Antibody design against a Bacillus DUF4183 protein

The target is a DUF4183 domain-containing protein from the Bacillus cereus group.

Target sequence: MKKRNIQHINNASHLQSIGPTFPPFVTPHPRILKSDNLIYFALGNGKKMVFTNSDAIPQLSTSKILSSQEYSYANLFINGFLQPTVLYTIEKGCLILLTNEAPSVNVPVMLQFIVNYI

Starting antibody Fv, with heavy (H:) and light (L:) chains each numbered sequentially: VH: QVQLQESGPGLVKPSETLSLTCTVSGYSIDDDDFWGWIRQPPGKGLEWIGSIHDSEYTKYNPSLKTRVTISVDTSKNQFSLKLSSVTAADTAVYYCARRGFRPGSKSPVPTPVIDIWGQGTMVTVSS VL: QSALTQPPSASGSPGQSVTISCTGTSSLIGDDNSVSWYQQHPGKAPKLMIYEVSERPSGVPDRFSGSKSGNTASLTVSGLQAEDEADYYCSSYEGKITDVFGGGTKLTVL

Backbone model:
Amino acid sequence: MKKRNIQHINNASHLQSIGPTFPPFVTPHPRILKSDNLIYFALGNGKKMVFTNSDAIPQLSTSKILSSQEYSYANLFINGFLQPTVLYTIEKGCLILLTNEAPSVNVPVMLQFIVNYI
Amino acid sequence: QVQLQESGPGLVKPSETLSLTCTVSGYSIDDDDFWGWIRQPPGKGLEWIGSIHDSEYTKYNPSLKTRVTISVDTSKNQFSLKLSSVTAADTAVYYCARRGFRPGSKSPVPTPVIDIWGQGTMVTVSS
Amino acid sequence: QSALTQPPSASGSPGQSVTISCTGTSSLIGDDNSVSWYQQHPGKAPKLMIYEVSERPSGVPDRFSGSKSGNTASLTVSGLQAEDEADYYCSSYEGKITDVFGGGTKLTVL
């Protein structure tokens, strides 16, 4: 039984065949993808549906409100509950809520931006 | 009972800055709405210029962005438009407007629509 | 050239129905966006007639109705009256904070 090393899978480097043996297949090691977890944090006041960078609580925020070109995906949490994406719109510097009610006084409004690097 | 009233010069020389003020009565400008400017050249359609929130967040029409400044003065319940480097193409009726999440005041669900317009003011750009 | 396309004119006789179309992209008219209609008489400010595709503000007669199908919104004026002679503009949003207007339709009552 003869079997050539079939790696025109970009790792031809190091396999040596000595006669009619099967070379081992090399599986890649898992790698951890670098990601940033950026937070915009503000508080409701019972009336506010539009949140801008000026509403950020600086001590609790690590980011401004990003545009869609600046993150991989975003999550909105109101009082710790993840919001469906149809209930809000994000533009650079501006979060607009499309919910039935504004967040109550001192209710956390948190945008999480995940930035994955290639 | 909410009313918007435009004020400012009706005649502006070419290359100068067009400056208008909108005075809001019967409603507080700091109540989480967007306040906008729209223009209409004689015999032509409506063109959105830009909007401002009382937090001073602004959004401008990309075709005008380099020449437009919109500002708000909550202490006077006013917002304003400045359009620099005007030409005859900027001759139009200028409207201020509210784009609110509470159209008709009594709605329990915000609706982001232009529901209140000023009367409009004609601005002519001429030497 | 507006991103919302309206016919430049429409006409009808008193008592008839007239429909004005507004066509745009899926992001402006399509699945999830709100459409508004404004009436403008000569020398007057625009007046909101329809919002959220089909809702009428208080004080707008029920002979004004709105609908949407695919990427086309429609304003229908039934029981046409002389005072309905005006310009009509459709409007939509980009990003919920950028207003886009159609080119306008002059409605003539014959």

Every structure here is computed, and every change in binding reflects how a structure prediction model scores the interface, not a measurement.

The first design makes H:G100S in CDR-H3, where the glycine has no lasting contact with the target. The predicted effect is positive, and the mutation is kept. Serine makes no lasting contact either, but neighboring H:F101 shifts from target V50 to L98, and H:D32 loses its salt bridge to target K48. Serine allows fewer backbone conformations than glycine, so it may act indirectly, through the shape of the loop.

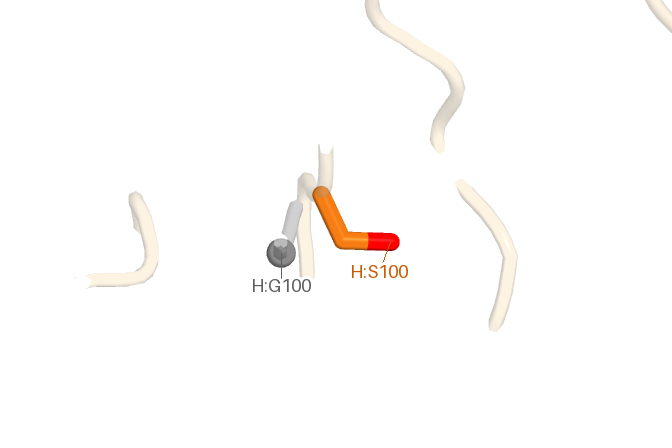
H:G100S, with no target residue near enough to draw; close-ups show old side chains in gray, new ones in orange and target residues in blue. Here and below, any dashes link polar atoms that lie close in one sampled model; the text follows the consensus of the predictions, so the two can differ.

Next comes H:D32Y/H:F34W in CDR-H1. The aspartate lies against target K48, M49 and V50 and hydrogen bonds to the backbone of the last two, while the phenylalanine covers target V50 and I96. Predicted binding is much weaker, and the pair is dropped. The model cannot place this antibody reliably, so there are no new contacts to read. Both side chains grow, and crowding is plausible, but neither can be singled out.

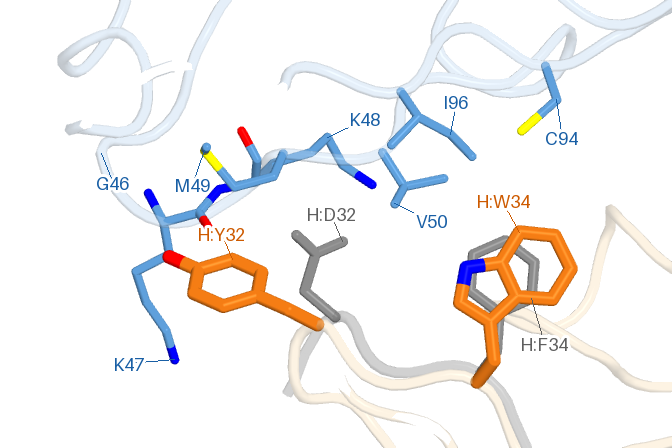
H:D32Y/H:F34W laid onto the earlier pose, near target K47 to V50, C94 and I96.

H:D32N/H:F34Y changes the same backbone-binding aspartate and hydrophobic ring more conservatively. This design is a far poorer predicted binder than the running best, again with an uncertain pose. Asparagine retains the size of aspartate and can still form hydrogen bonds, whereas tyrosine may push a hydroxyl into a nonpolar patch. That makes tyrosine the likelier cause, though the pair cannot establish it.

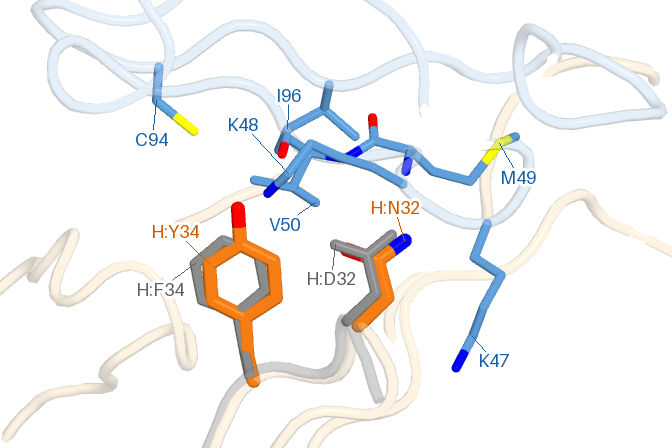
H:D32N/H:F34Y laid onto the earlier pose, near target K47 to V50, C94 and I96.

H:F101L replaces the CDR-H3 ring that rests on target I96 and L98. The result is greatly inferior by the score, and no dependable pose emerges. As a single mutation, it shows that hydrophobicity alone is insufficient here. The broad, flat ring probably covers these aliphatic side chains in a way that leucine cannot.

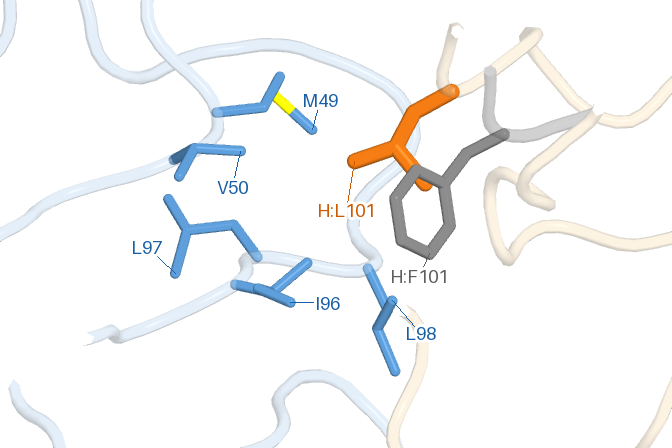
H:F101L beside target M49, V50, I96, L97 and L98.

In H:F101G/L:I97P, that ring is changed together with a CDR-L3 isoleucine that contacts target E91 and I96. The predicted effect is strongly negative, leaving the binding mode unresolved. Losing the ring could be enough to explain this, given the leucine result. Proline may also distort CDR-L3, but its share is unknown.

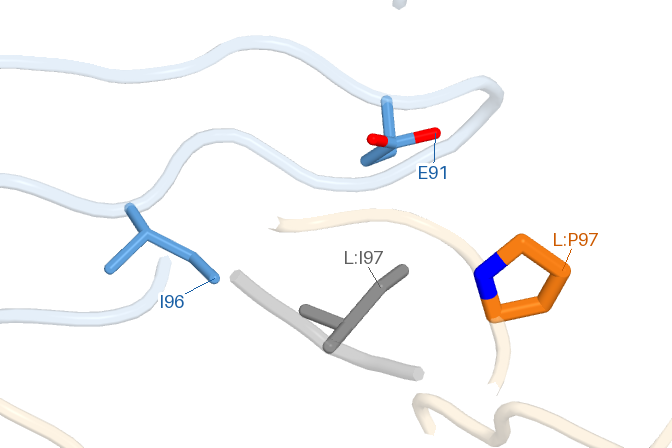
L:I97P laid onto the earlier pose, beside target E91 and I96.

H:P110L/L:I97H pairs the CDR-H3 proline that touches target L98 with the same isoleucine over E91 and I96. Predicted binding is far weaker, and the model settles on no trustworthy arrangement. A polar histidine may suit target I96 poorly, and removing proline may reshape CDR-H3. This design alone cannot separate the two.

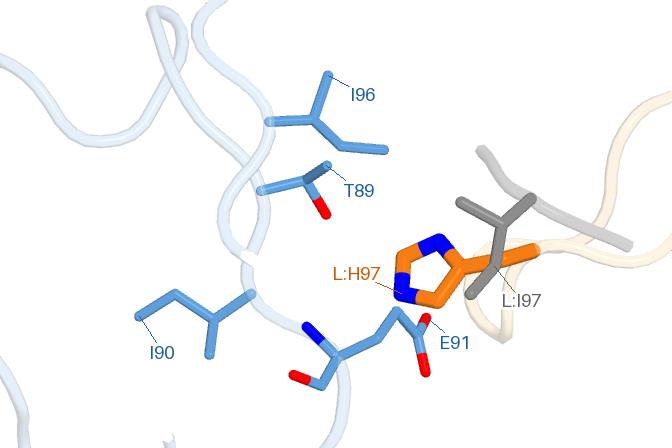
L:I97H laid onto the earlier pose, near target T89, I90, E91 and I96.

H:Y57R/L:I97V brings in CDR-H2. The tyrosine lies across target T52, G93 and C94 and hydrogen bonds to the K92 backbone, while the isoleucine meets target E91 and I96. By the score this design is markedly inferior, and its pose is unreliable. Flexible, charged arginine probably replaces a flat ring badly, and valine has less reach than isoleucine. Either could contribute.

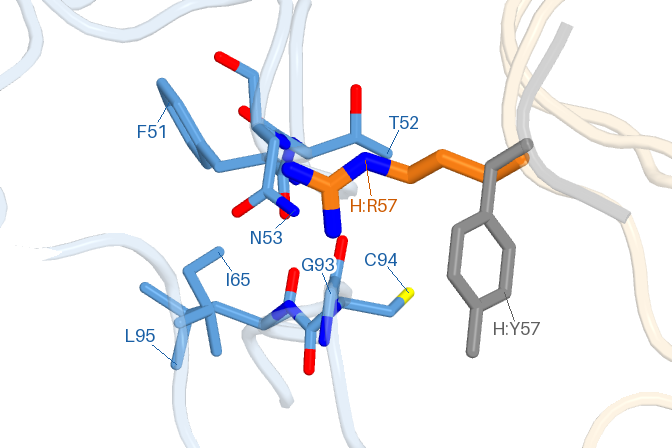
H:Y57R laid onto the earlier pose, near target T52, G93 and C94.

H:S55H/H:Y57T changes that tyrosine along with a serine that hydrogen bonds to target T52. It makes a much poorer predicted binder, with no credible pose. Threonine is likely too short to span the tyrosine's contacts, and histidine may be too bulky for the serine's place. Both designs lacking H:Y57 fare badly, which suggests that the ring matters, although each carries a second mutation.

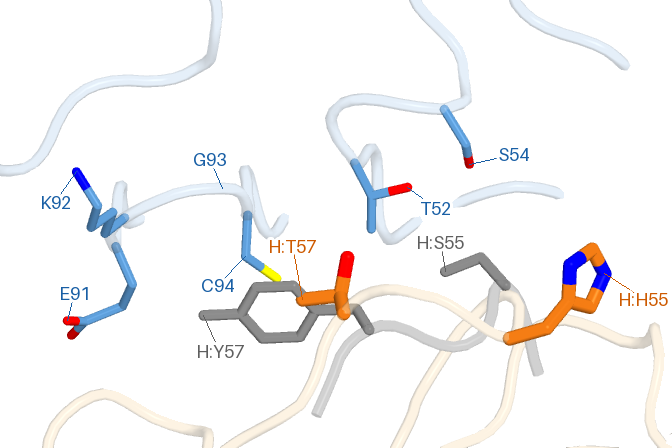
H:S55H/H:Y57T near target T52, S54 and E91 to C94.

H:D32N/H:P110L combines two mutations seen with other partners. The aspartate binds along target K48 to V50, and the proline touches target L98. Predicted binding is stronger, and this becomes the running best, retaining H:G100S. H:N32 keeps the backbone hydrogen bonds to target M49 and V50 and adds one to K47, plausibly because its amide can donate as well as accept. H:L110 contacts target L98 and T99 and forms a backbone-to-backbone hydrogen bond with L98, perhaps using the NH that proline lacks. L:I97 loses touch with target I96. The credit cannot be divided here, but suspicion for the earlier losses now falls more on H:F34Y and L:I97H.

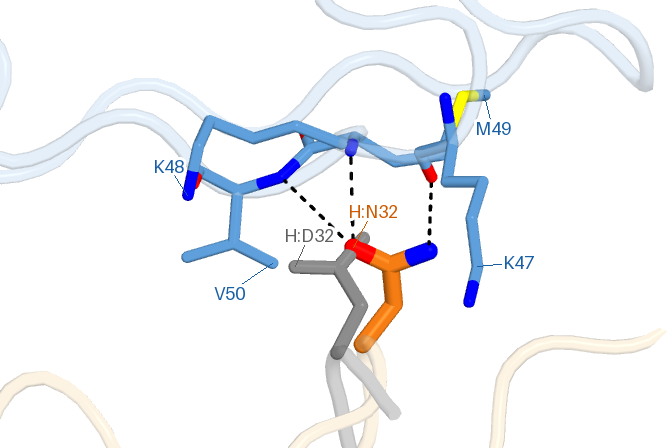
H:D32N beside target K47, K48, M49 and V50.

H:S55V/H:P108G alters two residues now at the fringe of the interface: the serine grazes target T52 and S54, and the proline grazes target L98 and N100. The predicted effect is large and negative, so neither is kept. Valine finds no stable contact, and glycine only brushes N100. H:D54 picks up hydrogen bonds to target T52 and S54, while H:Y57 loses its packing and hydrogen bond with target K92. A rearranged CDR-H2 may be responsible, and the new hydrogen bonds evidently do not compensate.

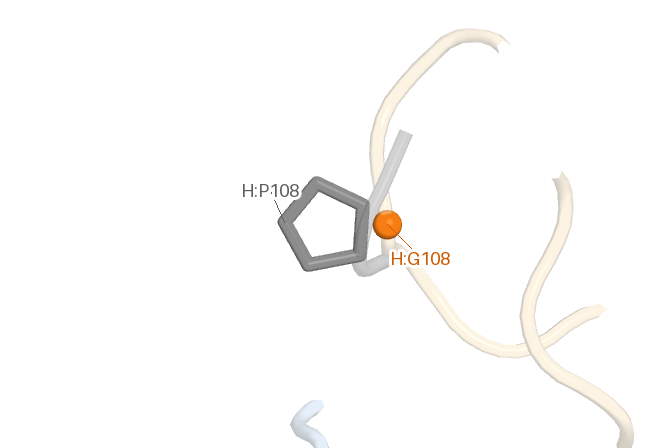
H:P108G, with no target residue within drawing distance.

H:P112I replaces a CDR-H3 proline that makes no consistent target contact. The design is superior by the score and becomes the running best. Isoleucine has no consistent contact in this model either. H:F101, however, moves from target L98 onto M49 and V50, and H:V109 also leaves L98. The benefit may come from reseating the loop, though the contacts do not establish why.

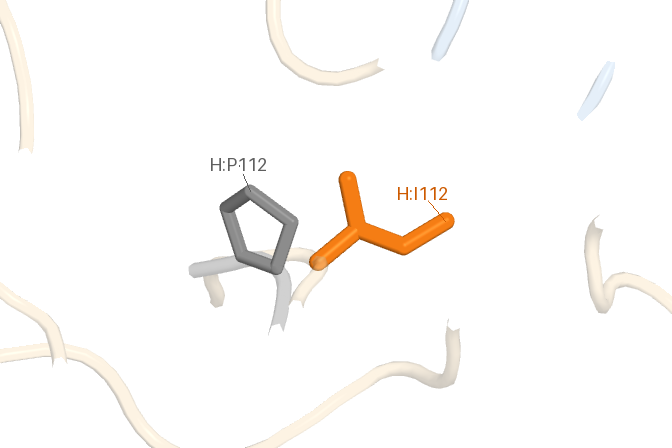
H:P112I, with no target residue close enough to show.

In H:P108G/L:I97L, the proline now rests against target N100, and the isoleucine touches only target E91. This is a better predicted binder, and both mutations are carried forward. Glycine skims target L87 and L98 to N100. Leucine keeps E91 and regains I96, while L:K96 adds a hydrogen bond to target E91 involving backbone. Leucine's different branching may fit this strand better, though the glycine could also help. Its acceptance here points toward H:S55V as the earlier problem, with the caution that the background has changed.

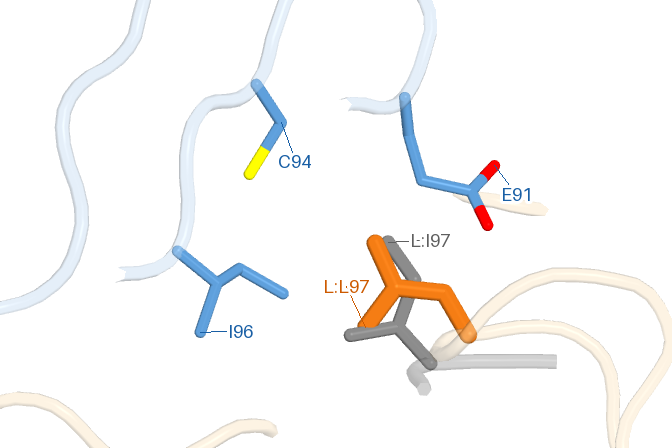
L:I97L beside target E91, C94 and I96.

L:G95S adds a hydroxyl in CDR-L3, where glycine makes only glancing contact with target E91. Predicted binding is essentially unchanged, and the running best stands. Serine does hydrogen bond to E91, but such a bond may merely replace one with water and bring little net gain.

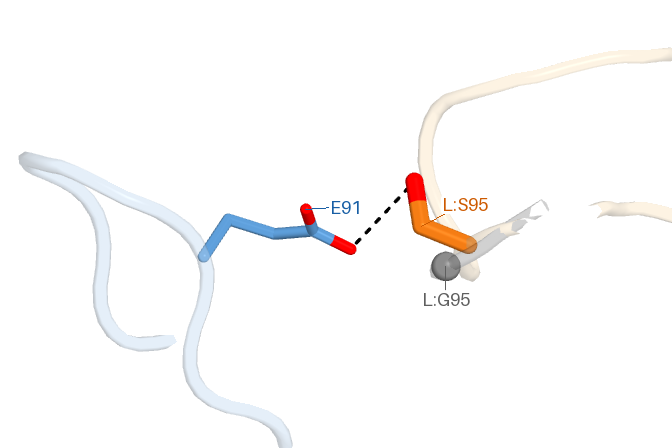
L:G95S beside target E91.

H:F34L changes, on its own, the ring over target V50 and I96. The predicted effect is negative, and phenylalanine stays. Leucine loses V50 and hardly reaches I96. Elsewhere, H:V109 gains target L87 and H:Y57 loses packing on target K92. Together with the tryptophan and tyrosine designs, this suggests a site suited to phenylalanine's size and nonpolar ring.

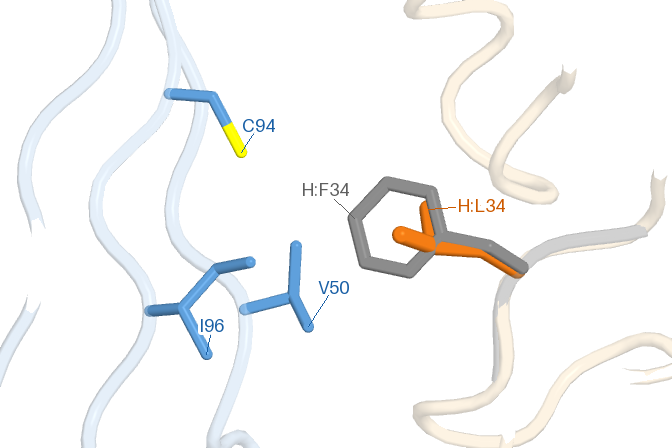
H:F34L near target V50, C94 and I96.

H:L110P restores the original proline in place of a leucine that contacts target L98, T99 and N100 and bonds to the L98 backbone. Predicted binding is much weaker, so the reversion is discarded. Proline retains only packing on L98. Contacts also disappear between H:F34 and target I96, H:F101 and target V50, and H:V109 and target V86, although H:S55 regains target T52. This isolates position 110 as important in this background, probably because leucine supplies both a backbone NH and a larger hydrophobic surface.

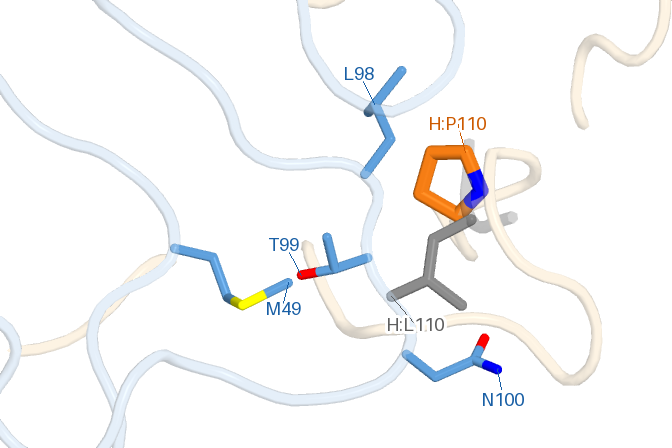
H:L110P near target M49, L98, T99 and N100.

The best design overall carries H:D32N/H:G100S/H:P108G/H:L110 in place of proline, along with H:P112I/L:I97L. It is a far better predicted binder than the start, with a confidently modelled interface.

Final sequence: VH: QVQLQESGPGLVKPSETLSLTCTVSGYSIDDNDFWGWIRQPPGKGLEWIGSIHDSEYTKYNPSLKTRVTISVDTSKNQFSLKLSSVTAADTAVYYCARRSFRPGSKSGVLTIVIDIWGQGTMVTVSS VL: QSALTQPPSASGSPGQSVTISCTGTSSLIGDDNSVSWYQQHPGKAPKLMIYEVSERPSGVPDRFSGSKSGNTASLTVSGLQAEDEADYYCSSYEGKLTDVFGGGTKLTVL

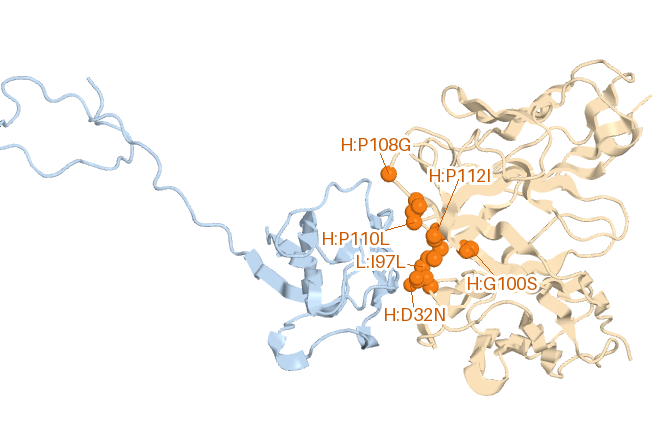
The final complex, with the target pale blue, the binder pale orange and side chains that differ from the start as orange spheres.

The predictions favor a binder that covers the target's hydrophobic strand residues V50 and I96 and hydrogen bonds to the backbone of the surrounding loops. Phenylalanines at H:34 and H:101 carry this center, supported by H:H53 on V50 and by L:L97 and, in the final model, H:I112 on I96. Around it, they favor a small polar residue such as H:N32 along target K47 to M49, tyrosine at H:57 across target T52 and K92 to C94, and leucine at H:110 with its backbone free to pair with target L98. H:K59 keeps a salt bridge to target E91, though its value is untested.

The predictions disfavor leucine in place of either central phenylalanine, and proline at H:110. With less certainty, since these come from paired mutations, they also disfavor a larger or more polar ring at H:34, bulk at H:32 or H:55, loss of H:Y57, and proline, histidine or valine at L:97. An extra hydrogen bond to target E91 from L:95 offers no predicted gain, whereas CDR-H3 positions with little direct contact deserve attention, probably because they position the residues that do touch the target.